# Fitting a nanobody to a DUF721 domain

A surface rich in leucine and alanine gives a binder few polar groups to pair with, so recognition depends heavily on shape. This site, on the DUF721 domain-containing protein from Burkholderiales, combines such a helical face with neighboring strands, loops and a few arginines. The chemical problem is to cover the nonpolar parts without crowding them or stranding a charge.

Target sequence: MGSPSPYAVPIDAALGSSEPLGRLAARLRESQARLDTVRPSLAPPLRELVRAGPLDDDGWALLVPHPAAAAKLRQQLPALVEALEAAGWPQRALRVRIVAGG

Starting nanobody (VHH): QVQLQESGGGLVQAGGSLRLSCAASGRTSGINIMAWFRQTPGKEREFVAAIVIATGKTLYADSVKGRLTISRGNAKNTVSLQMNVLKPDDTAVYYCAAVIVGRRGSDIYWGQGTQVTVSS

Predicted complex (target, then binder):
């Protein structure tokens, strides 16, 4: 019955560096940082719709809620690549994935 | 500021099944991953399974593949752990965890734990 702690514990302090969960979290953090980099380059309707998706050695996924957003995002991918390169991010193939959320 | 409540633990005979649930409340926006860990007395917490909330991508420890399944629950920020073909070695306190990935780093929140006891 004890009360949950209201404070987060840093994941590195709670887990070792080789822990699979820690590695997954680090990849998601990089994915979000890449999204933050490209968000100003997105058309205004897309900025609130695009979410950061999986990042691995083969690519980086950007998530959208429906096909119309996906089509618009795909048209902007060259500009996003330019923004990522200007910011110094290593290249990854950009992918657009539709994740139905509701 | 995230609270996690586990449920579904208990006593079960070897070969049996249990389904654990975990619900997150409080400031749950931004939870990226939910996970299960387990701990036996005298040992450190052991990773069991994780799921990325946005995509449903799962990750399992080798020791539990094929027997334990993590899934997203019906409610937002709820996950479950289906545990099949349970063995005495699965006896442990099972902890739910939520990971929030932020700009300054990632943080993990822990639940209080639920006891699973598998009798021979």
């Amino acid at each position: 019955m004890g009360s949950p702690s209201p404070y987060a514990v840093p994941i590195d302090a709670a887990l070792g560096s080789s822990e699979p969960l820690g590695r997954l979290a680090a990849r998601l953090r990089e994915s979000q940082a890449r999204l933050d980099t490209v968000r100003p380059s997105l058309a205004p309707p897309l900025r609130e719709l695009v979410r950061a998706g999986p990042l691995d050695d083969d690519g980086w996924a950007l998530l959208v809620p429906h096909p119309a957003a996906a089509a618009k995002l795909r048209q902007q991918l060259p500009a996003l690549v330019e923004a990522l390169e200007a910011a110094g991010w290593p290249q990854r193939a950009l992918r657009v994935r539709i994740v139905a959320g509701g | 500021q995230v609270q996690l409540q586990e449920s579904g633990g208990g006593l079960v005979q070897a070969g049996g099944s249990l389904r654990l649930s975990c619900a997150a409340s409080g400031r749950t926006s931004g939870i990226n991953i939910m996970a299960w860990f387990r701990q036996t007395p005298g040992k450190e917490r052991e990773f069991v399974a994780a799921i990325v909330i946005a995509t449903g991508k799962t990750l399992y420890a080798d020791s539990v593949k094929g027997r334990l399944t993590i899934s997203r629950g019906n409610a937002k920020n709820t996950v479950s752990l289906q545990m099949n073909v349970l063995k005495p070695d699965d006896t442990a306190v099972y902890y739910c965890a939520a990971v929030i990935v932020g700009r300054r780093g990632s943080d993990i929140y822990w639940g209080q734990g639920t006891q699973v006891t598998v009798s021979s």

Numbering runs sequentially along each chain and follows no antibody scheme. Every substitution is in the binder, and each variant is compared with the baseline, the best design up to that point. All structures and binding effects here are computed predictions and are not experimental measurements.

## 1. G102P and Y109G

What happens when CDR3 gains a proline and gives up a tyrosine? Binder G102 only grazes target R29, while Y109 lies against target Y7 and A8.

Result: The variant ranks lower. P102 meets target Q32, G109 has no steady contact, and the binder shifts, losing contacts with target A8, L15 and L21 while gaining S18. Altered backbone flexibility may be responsible, but neither substitution can be singled out.

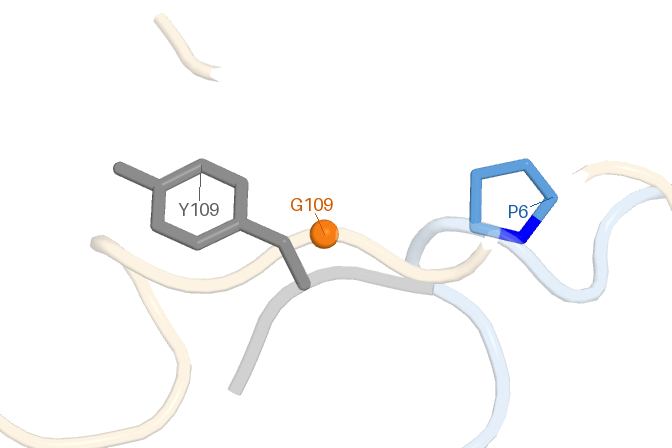
Y109G near target P6, with the old binder overlaid on the new pose, the old side chain gray, the new one orange and the target blue. The close-ups each come from a single predicted structure, whose polar contacts are dashed; the text follows the consensus of the predictions, so the two can differ.

## 2. L59F and V99M

How do two larger hydrophobic residues fare? L59 in CDR2 rests on target P20, and V99 in CDR3 touches target I11 and L21.

Result: The pair is predicted to be severely damaging. The model cannot place the binder reliably, so there are no new contacts to interpret. Crowding at either position is only a guess.

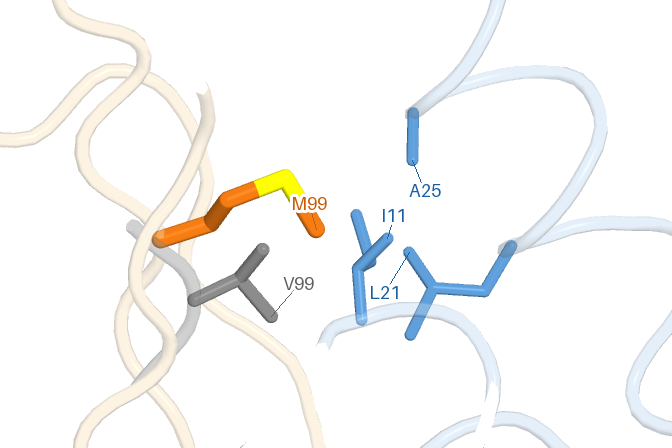
V99M with target I11, L21 and A25.

## 3. A54L

What does leucine do in place of A54? This CDR2 alanine makes only faint contact with target strand residues R51, L63 and V99.

Result: Predicted affinity increases, and A54L enters the baseline. Leucine settles against target R51 and L63, although binder T55 loses its packing with L63. Its branched side chain probably spans a gap that alanine leaves, meeting the leucine and the nonpolar stem of the arginine.

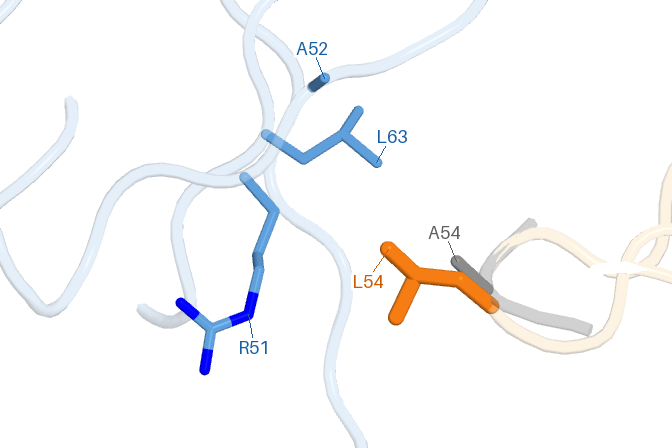
A54L with target R51, A52 and L63.

## 4. T55F

How does an aromatic ring behave next door? T55 in CDR2 now just brushes target P54 and L63.

Result: The substitution is computed to be strongly favorable and is carried forward. F55 contacts target L28, G53, P54 and L63, and binder K57 gains contact with target L24. The ring likely fills a nonpolar space between helix and strands, where glycine's lack of a side chain allows a close approach.

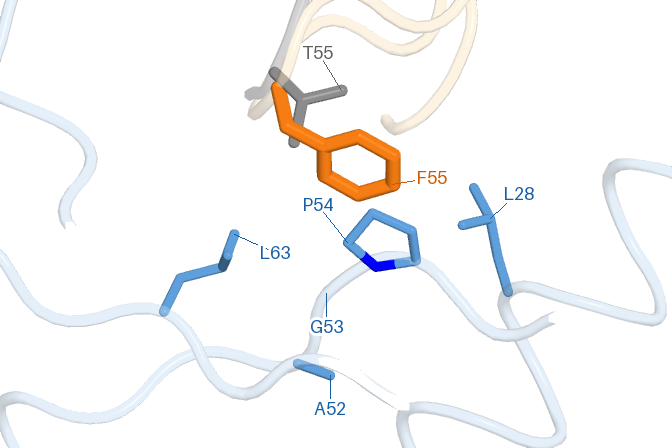
T55F with target L28, A52, G53, P54 and L63.

## 5. L59I and D107G

What follows from reshaping a leucine and removing an acid? Binder L59 touches target P20 and L24, and D107 in CDR3 touches target A8.

Result: Both are predicted to be tolerated together, with no clear gain, so the baseline stays. I59 keeps the same partners, as suits a residue of equal size. G107 only skims target A8 through I11, and binder I108 loses contact with target I11.

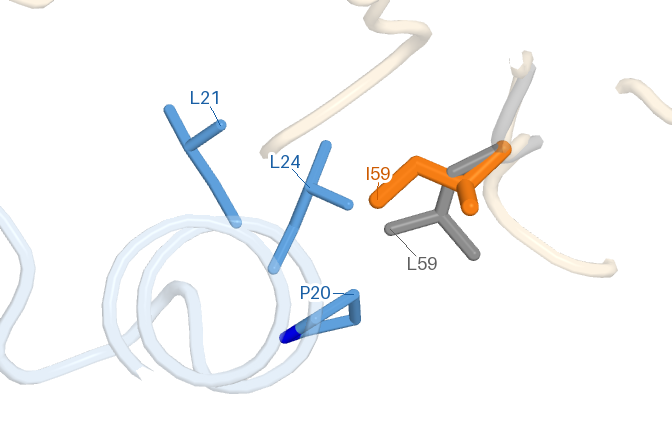
L59I with target P20, L21 and L24.

## 6. G102E and D107M

What if the negative charge moves along CDR3? Binder G102 lies at the fringe of target R29, and D107 sits against target A8.

Result: Predicted affinity is essentially unchanged. E102 still only grazes target R29, forming no salt bridge. M107 covers target A8, V9 and P10, while binder I108 loses target I11. Extra contact along this stretch seems to count for little, unless opposing effects cancel.

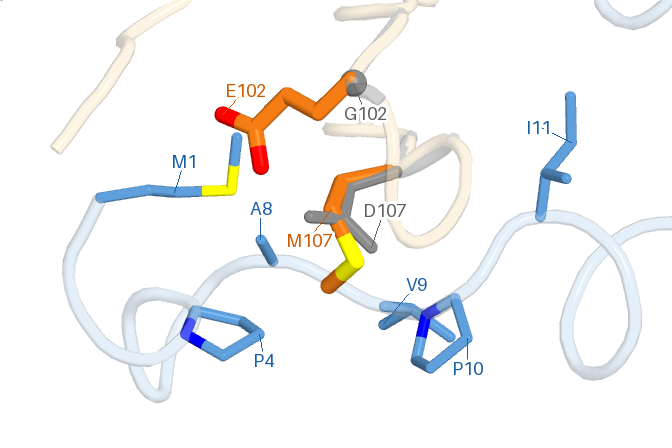
D107M and G102E with target M1, P4 and A8 through I11.

## 7. A50V and L54F

How does CDR2 respond to more bulk at two positions? Binder A50 is in marginal contact with target L21 and L24, while L54 leans on target R51 and L63.

Result: The variant ranks far lower. V50 reaches target L24, but F54 keeps only R51. The binder shifts, its I33 losing target L21, L24 and A25 as its R103 gains target D36. Either larger residue could be levering it off the helix.

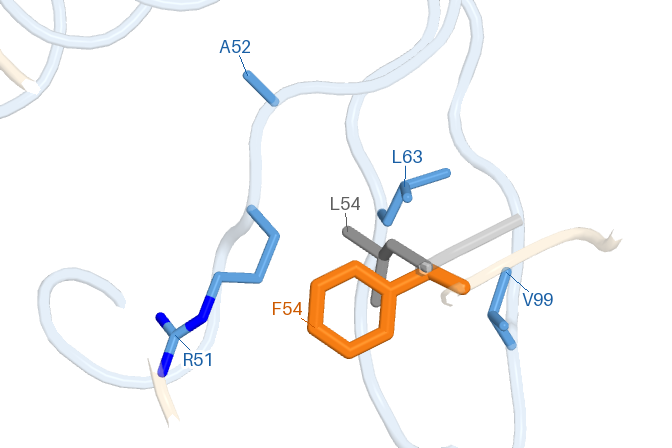
L54F with target R51, A52, L63 and V99.

## 8. D107S

What is the effect of a small neutral residue at position 107? The binder's aspartate there contacts target A8.

Result: The ranking hardly moves. S107 touches the same alanine. Together with the glycine and methionine variants, this suggests that neither charge nor size matters much here.

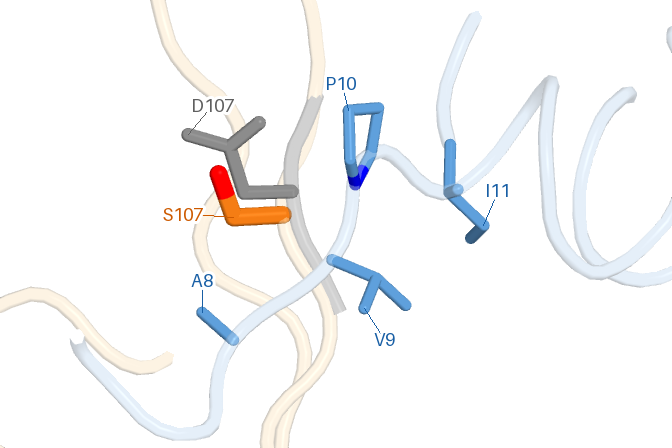
D107S with target A8 through I11.

## 9. V101Y

How does tyrosine compare with V101? This CDR3 valine nestles against target A25, L28 and R29.

Result: The substitution is predicted to weaken binding. Y101 retains target L28 and R29 and hydrogen bonds to the R29 backbone, and binder R45 gains a backbone hydrogen bond with target S17. However, position 101 loses target A25, and binder I108 loses target I11. A compact side chain probably fits this helix better, despite the added bonds.

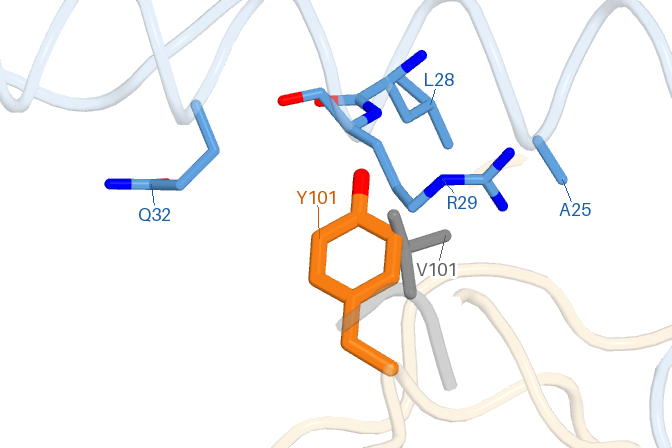
V101Y with target A25, L28, R29 and Q32.

## 10. Y109I

What happens when isoleucine replaces Y109? The binder's ring lies along target Y7 and A8.

Result: The change is predicted to be tolerated but brings no advantage. I109 has no lasting target contact, binder V101 loses target L28, and I108 loses target I11. The tyrosine contacts appear dispensable, so their loss alone is unlikely to explain variant 1.

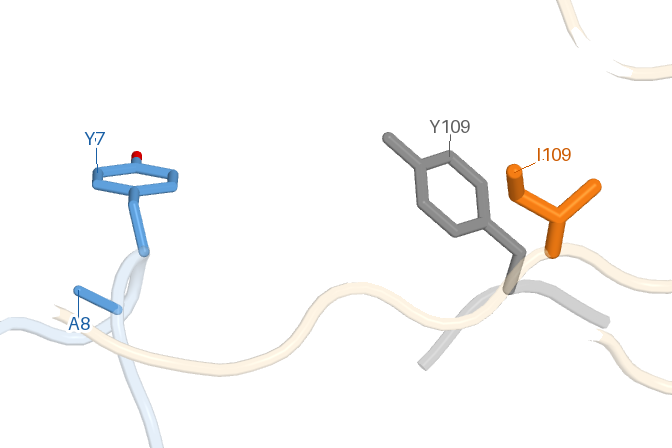
Y109I with target Y7 and A8.

## 11. I33T

How does a hydroxyl affect position 33 in CDR1? Binder I33 sits among target L21, L24, A25 and L28.

Result: Predicted affinity decreases. T33 makes only slight contact with the three leucines. Threonine keeps the branching of isoleucine but is shorter and more polar, so it likely leaves this hydrophobic patch poorly covered.

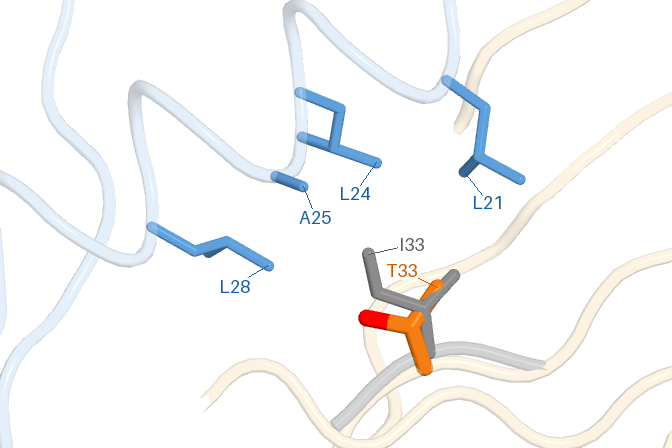
I33T with target L21, L24, A25 and L28.

## 12. A50M and V52L

What do longer CDR2 side chains do over the helix? Binder A50 grazes target L21 and L24, and V52 rests against target L24 and L28.

Result: The combination is computed to be highly unfavorable. M50 contacts target P20, L21 and L24, and L52 adds target P54. Meanwhile binder F47, K57 and L59 lose target L21, L24 and P20, respectively. The new residues seem to displace their neighbors. Both variants that enlarge position 50 rank far lower, though neither isolates it.

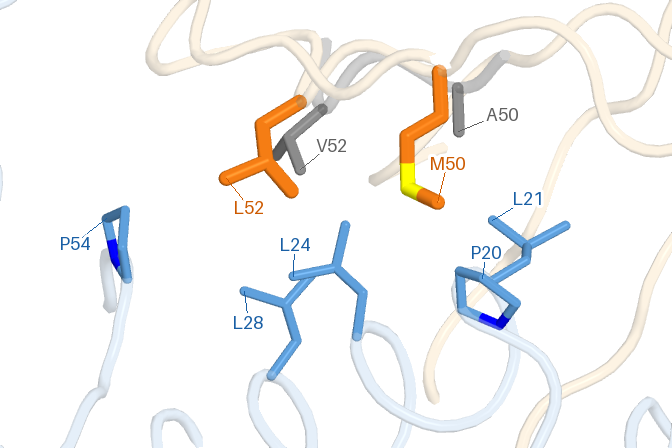
V52L and A50M with target P20, L21, L24, L28 and P54.

## 13. L54P and S106E

What comes of proline in CDR2 and glutamate in CDR3? Binder L54 contacts target R51 and L63. S106 touches target I11, shares a backbone hydrogen bond with it, and hydrogen bonds to target R29.

Result: Predicted affinity decreases sharply. P54 of the binder only brushes target L63 and V99. E106 touches target I11 and A25 and forms a salt bridge with R29, but loses the backbone bond. The pose shifts, bringing binder W110 onto target V9. The lost leucine packing and the lost backbone bond are both plausible causes.

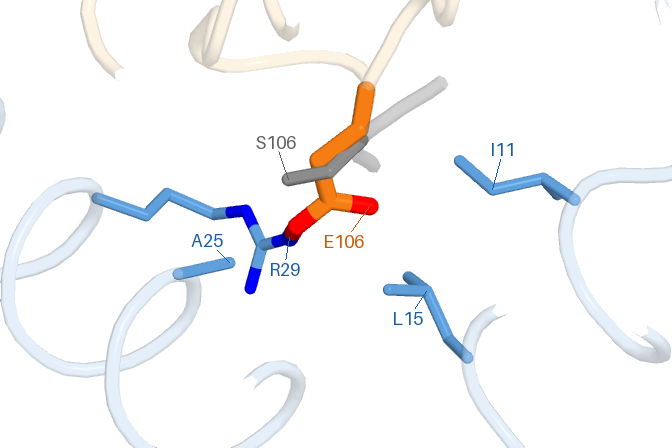
S106E with target I11, L15, A25 and R29.

## 14. I33S

How does serine fare at position 33? The baseline isoleucine covers target L21, L24, A25 and L28.

Result: The substitution is predicted to be very damaging. S33 merely skims target L24 and L28, and binder D107 picks up target V9. The decline from isoleucine through threonine to serine suggests that this position needs nonpolar volume.

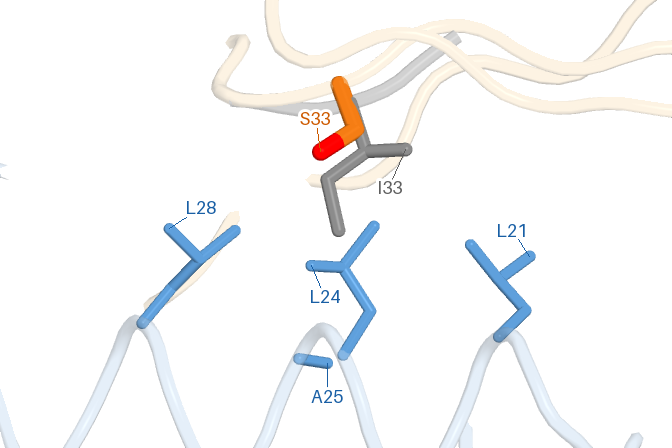
I33S with target L21, L24, A25 and L28.

## 15. L59W and S106L

What is the effect of tryptophan at 59 with leucine at 106? Binder L59 lies on target P20 and L24, while S106 hydrogen bonds to target R29 and the I11 backbone.

Result: The pair is predicted to weaken binding greatly. W59 hardly reaches target P20, and L106 touches target A25 but makes neither hydrogen bond. Binder K57 and V101 also lose target L24 and L28, respectively. Either residue may be too bulky. As in variant 2, an aromatic at 59 accompanies a large predicted loss, but again with a partner substitution.

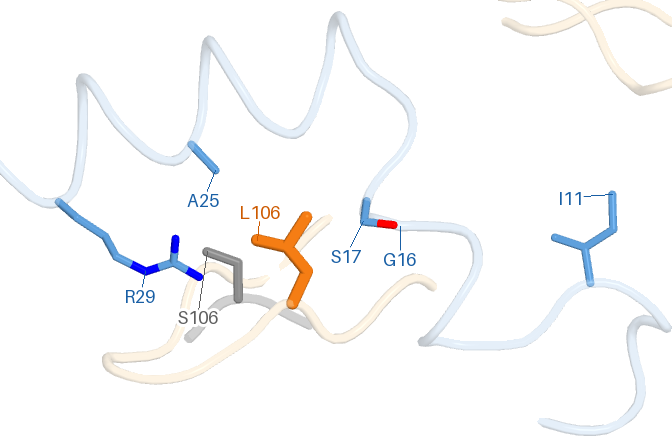
S106L with target I11, G16, S17, A25 and R29.

## 16. R103P

What does proline do at position 103 in CDR3? Binder R103 forms a salt bridge with target D36.

Result: The variant ranks level with the baseline. P103 gives up the bridge and only grazes target R29, while binder F37 gains target S18. The ion pair may be worth little because water competes well for exposed charges.

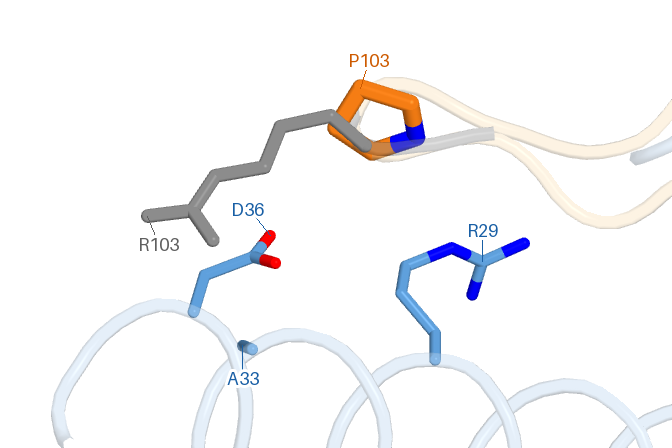
R103P with target R29, A33 and D36.

## 17. S106D

How does aspartate compare with S106? The binder's serine touches target I11 and hydrogen bonds to its backbone and to target R29.

Result: The substitution is predicted to be tolerated without improving on serine. D106 preserves both interactions with target I11 and makes a salt bridge with R29, while binder I108 loses I11. Unlike glutamate and leucine, aspartate may be short enough to leave the backbones paired.

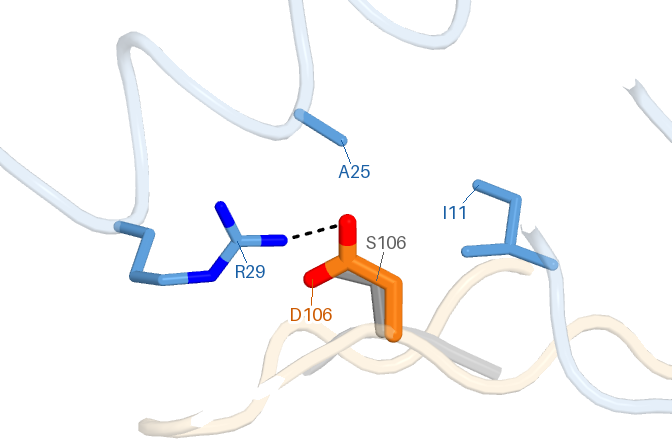
S106D with target I11, A25 and R29.

## 18. K57A and G102L

What happens when a lysine is trimmed and a glycine enlarged? K57 in CDR2 contacts target L24, and G102 in CDR3 just reaches target R29.

Result: The pair is predicted to be advantageous and joins the baseline. A57 has no steady contact, but the backbones of binder L102, R103 and G105 now hydrogen bond to target R29. Binder F37 gains target S18, while V101 loses target L28 and I108 loses target I11. Leucine may favor a loop shape that cups the arginine, although removing the lysine could also contribute.

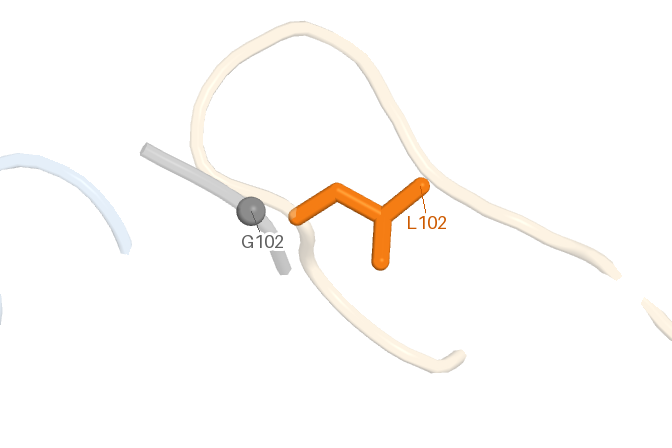
G102L, with no target residue near enough to be drawn.

## What does this target want from a binder?

The best design combines A54L, T55F, K57A and G102L. It ranks far higher than the start and has a confidently predicted interface.

Final sequence: QVQLQESGGGLVQAGGSLRLSCAASGRTSGINIMAWFRQTPGKEREFVAAIVILFGATLYADSVKGRLTISRGNAKNTVSLQMNVLKPDDTAVYYCAAVIVLRRGSDIYWGQGTQVTVSS

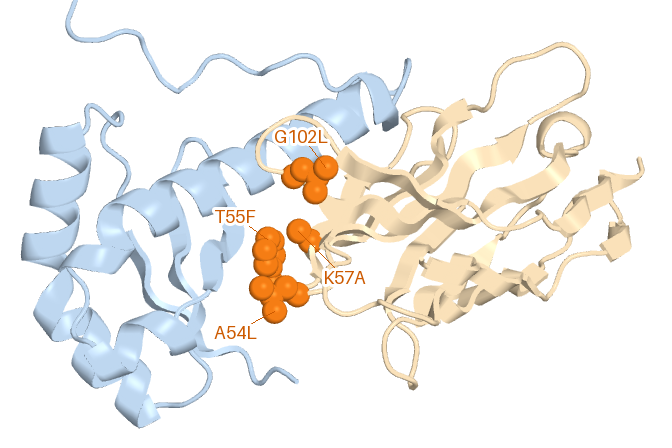
The final complex, with the target pale blue, the binder pale orange and side chains that differ from the start as orange spheres.

The predictions favor a close nonpolar fit over target P20, L21, L24, A25 and L28. Binder I33 is central, and compact V52, L59 and V101 surround it, with isoleucine also acceptable at 59. Framework F37 and F47 cover target S18 and L21. Toward the strands, the predictions favor leucine at binder 54, against target R51 and L63, and especially phenylalanine at 55, which links helix and strands and forms a backbone hydrogen bond with target R97.

Target R29 appears well served by CDR3 backbone groups and a short polar residue at binder 106, whose serine also bonds to target D12 in the final model. Binder positions 103, 107 and 109 tolerate the single substitutions tried, and a salt bridge brings no evident predicted gain.

The predictions argue against small polar residues at binder 33 and tyrosine at 101. With less certainty, because those substitutions come in pairs, they also discourage more bulk at 50, 52 and 99, phenylalanine or proline at 54, aromatics at 59, and glutamate or leucine at 106. Added size is favored where it seems to fill a gap without displacing existing contacts.